Student: The target is a PASTA domain-containing protein from Actinomyces, possibly just one domain of it, and the binder is a nanobody.

Target sequence: MSVSQPAAAPERGWRPFLRRWWWAIAIAVVVLGILGNPPGSGAKKPTTAAQTASTTPASVKMPDLSGMAGDKAAEALTAAGITSIPSFKDEAGKETVIKRSNWSVTGQSPSAGESVAANVAVTLTVHHDSADAAASAEVAKPKTTQGLDGVSAAQACGDEWESSLQKQYPSAKIKAHWIADVYAQEYKADEDSWYIKMRVSVDKADFNAECTASGSKESPVVQLGPIY

Starting nanobody: EVQLVESGGGLVQAGGFLRLSCELRGSTPDLSITAWFRQAPGKEREFVAGMFIEAYVREFVKGRFTISRDNAKSTVYLQMSSLKPEDTAIYFCARKDLRLVDGTLESEDYWGRGTQVTVSS

This is the structural model for those sequences.
Amino acid sequence: MSVSQPAAAPERGWRPFLRRWWWAIAIAVVVLGILGNPPGSGAKKPTTAAQTASTTPASVKMPDLSGMAGDKAAEALTAAGITSIPSFKDEAGKETVIKRSNWSVTGQSPSAGESVAANVAVTLTVHHDSADAAASAEVAKPKTTQGLDGVSAAQACGDEWESSLQKQYPSAKIKAHWIADVYAQEYKADEDSWYIKMRVSVDKADFNAECTASGSKESPVVQLGPIY
Amino acid sequence: EVQLVESGGGLVQAGGFLRLSCELRGSTPDLSITAWFRQAPGKEREFVAGMFIEAYVREFVKGRFTISRDNAKSTVYLQMSSLKPEDTAIYFCARKDLRLVDGTLESEDYWGRGTQVTVSS
């Protein structure tokens, strides 16, 4: 029995950087919204400028905070001479920002480069970093062009095998093991379909059952293959 | 004692023909599934063709291989034509016998020893 795994999306071995390939065109739509950030990696440490603005409204240039972690953005504001405490807003509007280091700045008010009073009200729009990882993993999973994922394909195949075998063995207990015993689950891009191989039981008799599934999650199209 | 006996393998030139036989001895079940698998050196065993109610052949051999059954001899044949060097492998016959035992369908699986097919270019 051969075991096949779905083609892994990008290598999980990224420690610092992601690799970009053809499947990244679909991810590039999402990533282009993210890659608007400058790499802020060079801003290692301004140890030098602990500036305290006194009460006169001194004019300060707003730093560019995009792409910074929320805690680093707050430090950068202080280093630039901003005396106000920034407000943090989730860009999705769903969460309260509690641990600033878990969030990345996607927008700021006032804008970068603006001359502002040192006590200006600052609002940072931020994105929760863990949501990016979940969204990227979801986009990387293959689906048919109509949205059929591998789990739904296996279920559709199992349902069709059970229906077909129940007609042939009306008194038998038929079970397609599309959760626990899927031996192959491969997206075939050139056919826009899933190839599925699973265990199917008819009473105590076990079979390897193959199929292809295409179409959508709501209206899958299953073509049964060999059983053995 | 049930035995699966394959025969008909051998050395043949590209474009040639072979007929493999899979005979089940010692049992005559009412219903069985027969499948031919092959395994080339360094590769995993792969399904080639099967016979249940209808014949099925894998796409890479469609039009070149035919599977048929002679129930009187309890034998399933794999007729191989237009052989290519890529078809070189050990060919295995596998059979799944199906029986009702107290109203419950049960199966027994048998594998043959394999027969070598070598296609020279």

Where do they meet?

Tutor: All structures and outcomes here are computed predictions, not assay measurements. Numbering is sequential along each chain, and residues are the nanobody's unless marked as the target's.

The site lies mainly on strands and an adjoining loop. CDR3 runs along target Val202 through Phe207 and reaches target Tyr169. Framework Phe37 and Phe47 rest against target Tyr228, while CDR2 meets target Glu210, Gly225 and Pro226.

Student: How does the first trial, Phe52→Val, rank against the starting design?

Tutor: Below it in predicted binding. Phe52 in CDR2 only grazes target Gln168, Tyr169 and Ile227, but valine keeps no lasting contact and the binder shifts. The shorter side chain probably lacks the reach.

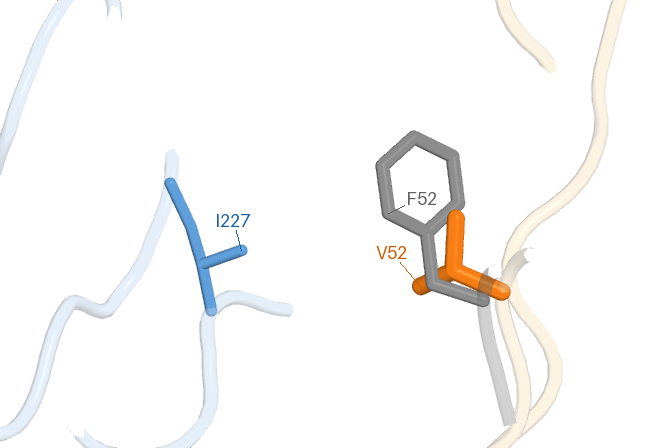
Phe52→Val, with the old side chain in gray, the new one in orange and target Ile227 in blue. Throughout, dashed lines are the polar contacts of just the one model drawn; the description keeps to bonds found in a majority of the models.

Student: Is Tyr56→Ile an improvement on the parent sequence, our best so far?

Tutor: No, a predicted step backward. Tyr56 in CDR2 lies against target Gly225 and Pro226, and with isoleucine the binder cannot be placed reliably. A flat ring may cover that stretch better than a branched chain.

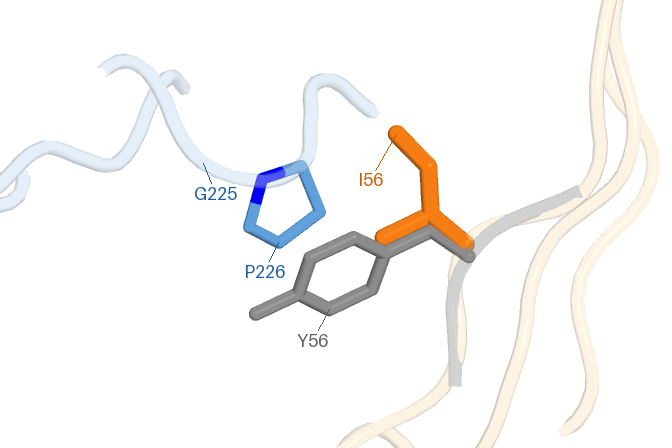
Tyr56→Ile, laid onto the earlier pose beside target Gly225 and Pro226.

Student: Does Ile33→Val help or hurt?

Tutor: It helps predicted binding and is carried forward. Ile33 in CDR1 touches target Phe207; valine keeps that contact and adds target Tyr228. The binder moves, settling Phe52 against target Tyr169. Being one carbon smaller may allow a closer fit among these rings.

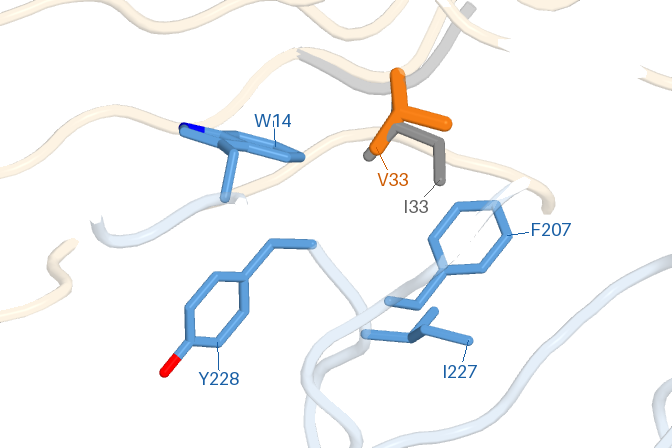
Ile33→Val with target Trp14, Phe207, Ile227 and Tyr228.

Student: Where does Leu31→Arg rank against this new parent sequence?

Tutor: Above it in the predictions, so the mutation stays. Leu31 in CDR1 touches target Tyr169, whereas arginine has no stable partner in the shifted pose. The contacts don't explain the gain.

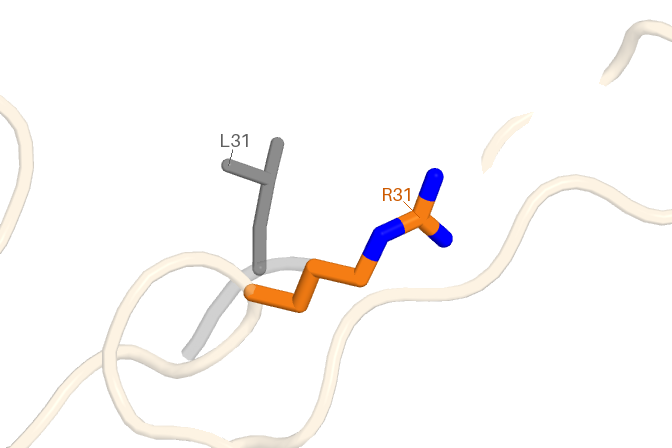
Leu31→Arg, with no target residue near enough to draw.

Student: Does Leu98→Asp improve on that?

Tutor: No, it is predicted to be a large step backward. Leu98 in CDR3 leans on target Phe207, and the aspartate variant has no dependable placement. Burying a negative charge against a nonpolar ring is probably costly.

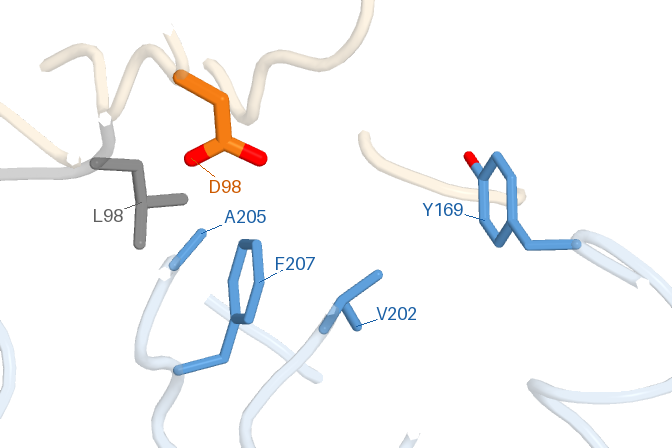
Leu98→Asp with target Tyr169, Val202, Ala205 and Phe207.

Student: Does Phe52→Trp/Lys96→Asn help or hurt?

Tutor: It hurts predicted binding badly. Phe52 sits against target Tyr169, Phe207 and Ile227. As the pose shifts, tryptophan leaves target Phe207, keeps target Ile227, adds target Trp161, Leu165 and Gln168, and hydrogen-bonds to target Tyr169. In CDR3, Asn96 preserves lysine's hydrogen bond to the target Asp206 backbone and its contact with target Phe207. These contacts don't account for the loss, and neither mutation can be singled out.

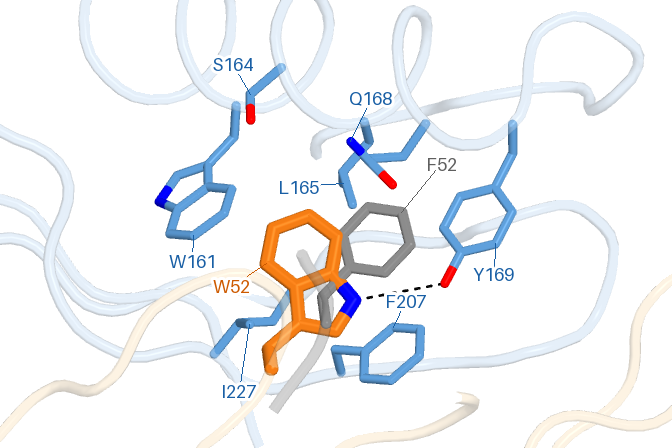
Phe52→Trp amid target Trp161, Leu165, Gln168, Tyr169, Phe207 and Ile227.

Student: How should Arg58→Thr/Ser107→Thr be ranked?

Tutor: Far below the parent sequence in modelled binding. Arg58 in CDR2 forms a salt bridge with target Glu210, and Ser107 in CDR3 touches target Ala205. The variant finds no convincing pose. Losing the charge pair is a plausible cause, though the extra methyl at 107 could contribute.

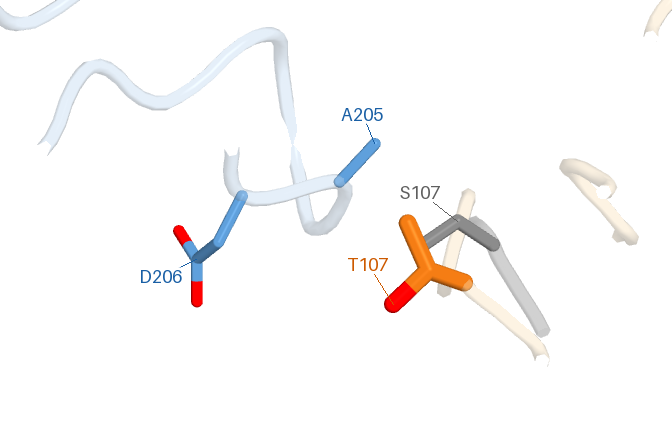
Ser107→Thr, laid onto the earlier pose beside target Ala205 and Asp206.

Student: Is Leu98→Tyr an improvement?

Tutor: No, a large predicted setback. Tyrosine retains leucine's contact with target Phe207 and adds target Ala205, but the binder is displaced. The ring may be too bulky for this spot.

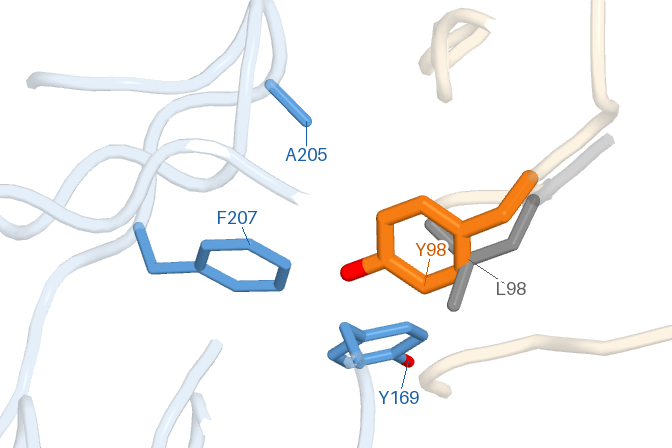
Leu98→Tyr with target Tyr169, Ala205 and Phe207.

Student: Does Leu105→Asn help or hurt?

Tutor: It hurts, by prediction. Leu105 in CDR3 nestles against target Tyr169 and Asp203, while its backbone hydrogen-bonds to target Asp203 and the target Lys204 backbone. Asparagine merely brushes target Lys204 and Ala205. In the altered pose, Arg45, Lys96 and Asp109 gain hydrogen bonds to the backbone of target Ala9, Gly13 and Arg15, respectively, apparently without compensating. A nonpolar side chain may hold this loop in register.

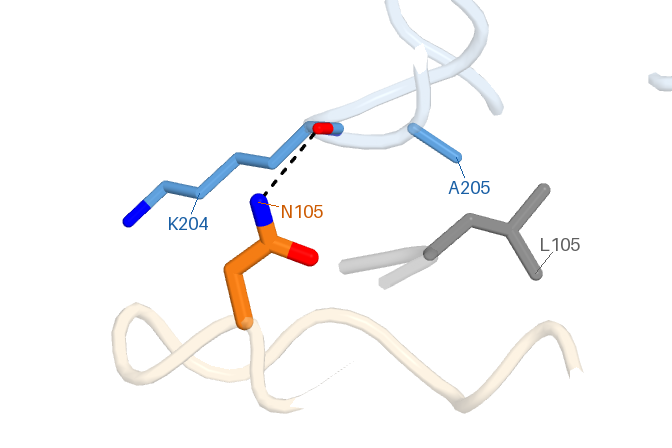
Leu105→Asn with target Lys204 and Ala205.

Student: Where does Arg58→Tyr rank?

Tutor: Below the parent sequence in predicted binding. The salt bridge to target Glu210 disappears, and tyrosine finds no regular partner. The binder rearranges: Lys62 pairs with that glutamate, and Phe60 meets target Gly225 and Pro226. Meanwhile Phe52, Ile53 and Tyr56 lose target Ile227, Gln168 and Gly225, respectively, suggesting that arginine helps position CDR2.

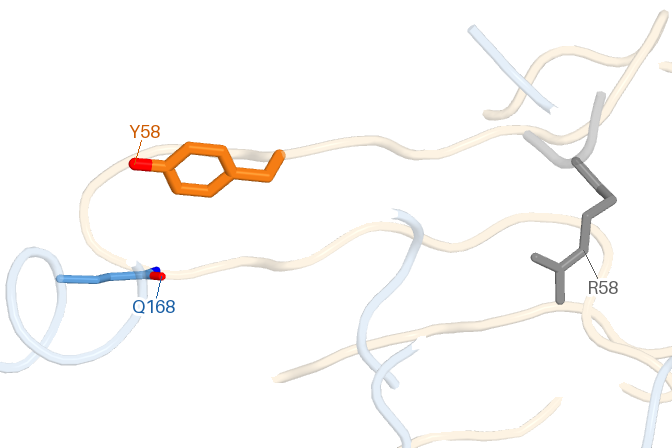
Arg58→Tyr with target Gln168.

Student: Is Arg58→Thr/Leu98→Tyr an improvement?

Tutor: No, predicted binding is far worse. The mutations replace the partners of target Glu210 and Phe207, and no trustworthy pose emerges. Tyr98 is already very unfavorable alone, so threonine's share is unclear.

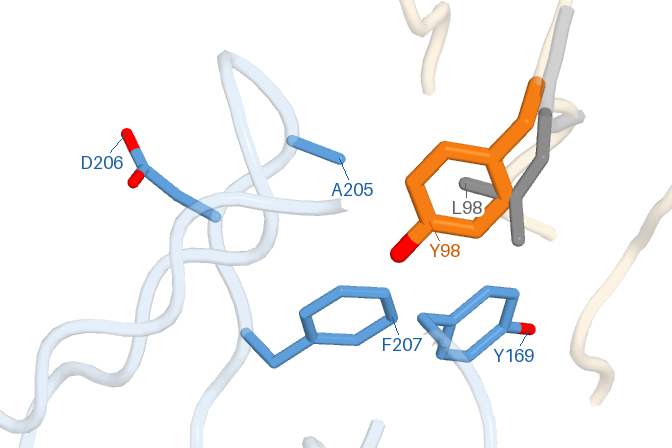
Leu98→Tyr, laid onto the earlier pose near target Tyr169, Ala205, Asp206 and Phe207.

Student: Does Ile53→Lys/Lys96→Leu help or hurt?

Tutor: It is predicted to hurt greatly. Ile53 in CDR2 touches target Gln168, on a helix, while Lys96 engages the target's Asp206 backbone and Phe207. The variant's placement is uncertain. Leucine's side chain cannot donate a hydrogen bond, and a charge at 53 may be unwelcome, but this trial cannot separate the two.

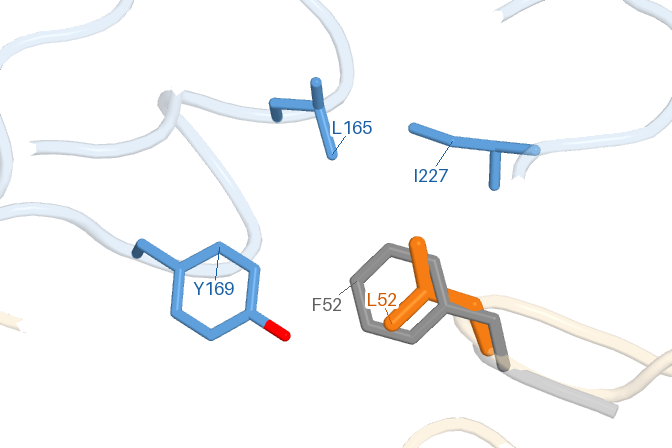
Phe52→Leu with target Leu165, Tyr169 and Ile227.

Student: How does Phe52→Leu rank?

Tutor: Below the parent sequence in the predictions. Of phenylalanine's partners, target Tyr169, Phe207 and Ile227, leucine keeps only the last. The pose changes and Leu98 picks up target Tyr169. As with valine, an aliphatic side chain seems less able to span this patch.

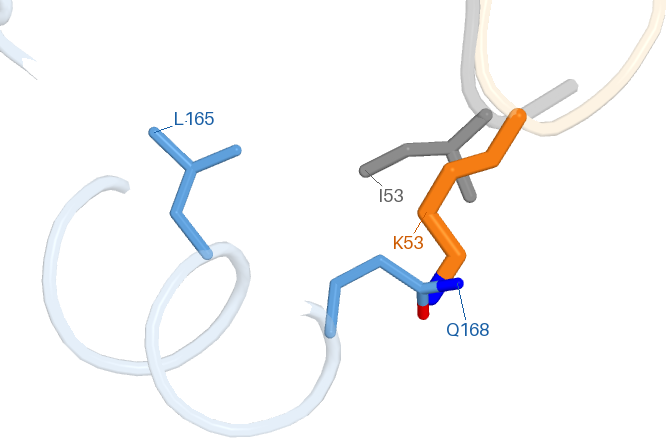
Ile53→Lys, laid onto the earlier pose beside target Leu165 and Gln168.

Student: Is Ile53→Phe/Leu105→Val an improvement?

Tutor: Yes, a predicted improvement, and both mutations are carried forward. Phe53 keeps target Gln168 and adds target Tyr169, which Phe52 releases as the binder shifts. Val105 preserves leucine's packing and backbone hydrogen bonds and also touches target Val202. Either change could improve the nonpolar fit, so the credit belongs to the pair.

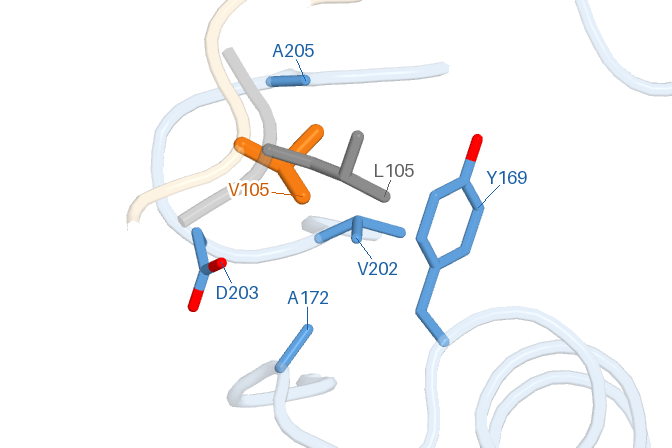
Leu105→Val with target Tyr169, Ala172, Val202, Asp203 and Ala205.

Student: Does Leu98→Phe help or hurt this parent sequence?

Tutor: It hurts modelled binding severely. Phenylalanine keeps target Phe207 and adds target Ala205, but the binder moves, separating Ala35 from target Tyr228 and Phe53 from target Tyr169. With tyrosine also faring poorly, ring bulk looks a likelier problem than the hydroxyl.

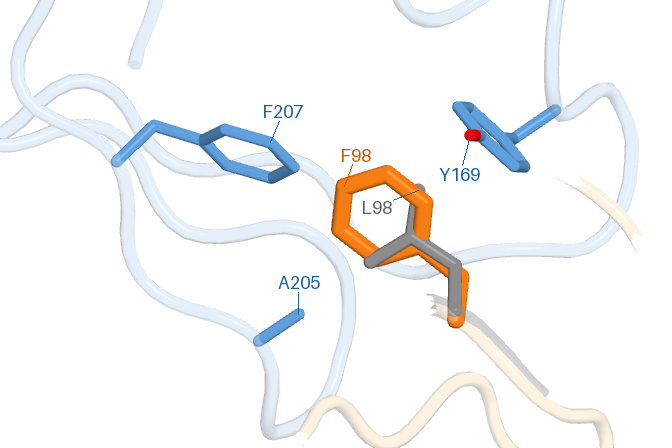
Leu98→Phe with target Tyr169, Ala205 and Phe207.

Student: Where does Arg58→Leu rank?

Tutor: Far below the parent sequence, as computed. Leucine cannot pair with target Glu210 and makes no persistent contact. Phe60 moves onto target Gly225 and Pro226, while Ala35, Phe52 and Phe53 lose target Tyr228, Phe207 and Gln168, respectively. Again the salt bridge appears to anchor the pose.

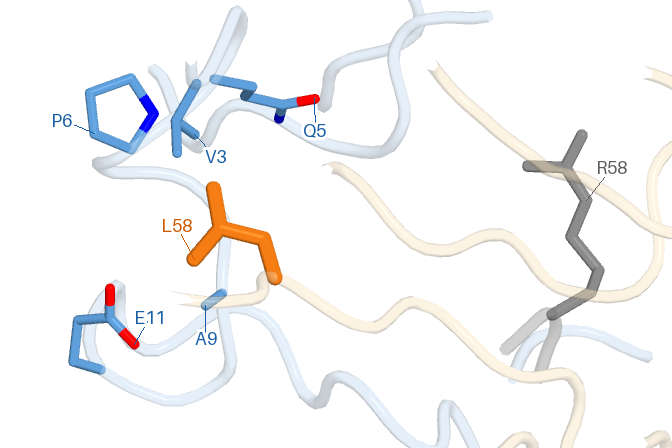
Arg58→Leu with target Val3, Gln5, Pro6, Ala9 and Glu11.

Student: Is Lys96→Arg an improvement?

Tutor: No, a predicted step backward. Arginine retains lysine's contacts with target Asp206 and Phe207, adding a hydrogen bond to the target Gly13 backbone and packing against target Trp14. Ala94 and Asp109 also reach that tryptophan, and Phe37 meets target Glu11, but Ser107 loses target Ala205. The shift may cost more than the new contacts return.

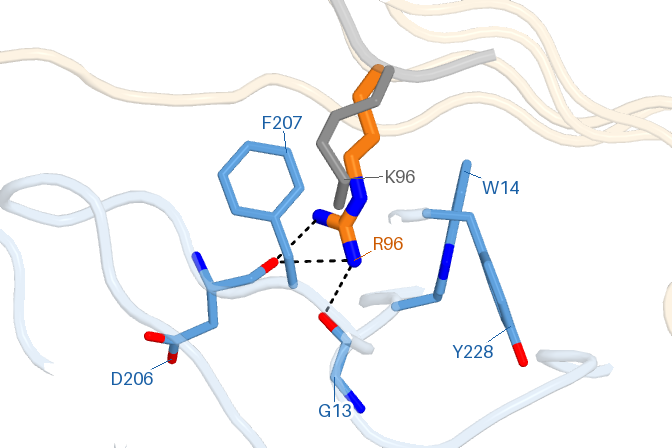
Lys96→Arg with target Gly13, Trp14, Asp206, Phe207 and Tyr228.

Student: Which design is best overall?

Tutor: The one carrying Leu31→Arg/Ile33→Val/Ile53→Phe/Leu105→Val. It is predicted to bind far better than the start, with a confidently modelled interface.

Final sequence: EVQLVESGGGLVQAGGFLRLSCELRGSTPDRSVTAWFRQAPGKEREFVAGMFFEAYVREFVKGRFTISRDNAKSTVYLQMSSLKPEDTAIYFCARKDLRLVDGTVESEDYWGRGTQVTVSS

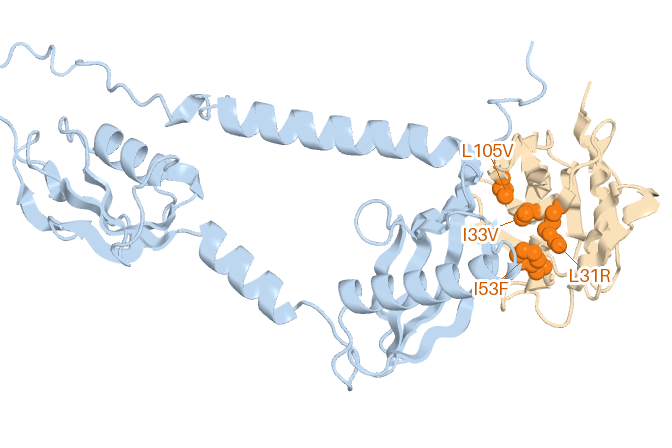
The final complex, with the target pale blue, the binder pale orange and the changed side chains as orange spheres.

Student: What does this target want from a binder?

Tutor: The predictions favor nonpolar side chains sized to fit its aromatic residues. Val33, Ala35, Phe37 and Phe47 surround target Tyr228; Phe52 and Leu98 meet target Phe207; Phe53 and Val105 meet target Tyr169. Tyr56 covers target Gly225 and Pro226.

They also favor specific polar anchors: Arg58 for target Glu210, Lys96 for the target Asp206 backbone, and the backbone at 105 for target Asp203 and Lys204, with Glu106 pairing with that lysine.

They disfavor aspartate or an aromatic ring at 98, uncharged replacements at 58, smaller aliphatic residues at 52 or 56, asparagine at 105, and even arginine at 96. Extra contacts alone do not ensure better predicted binding, particularly when they displace existing ones.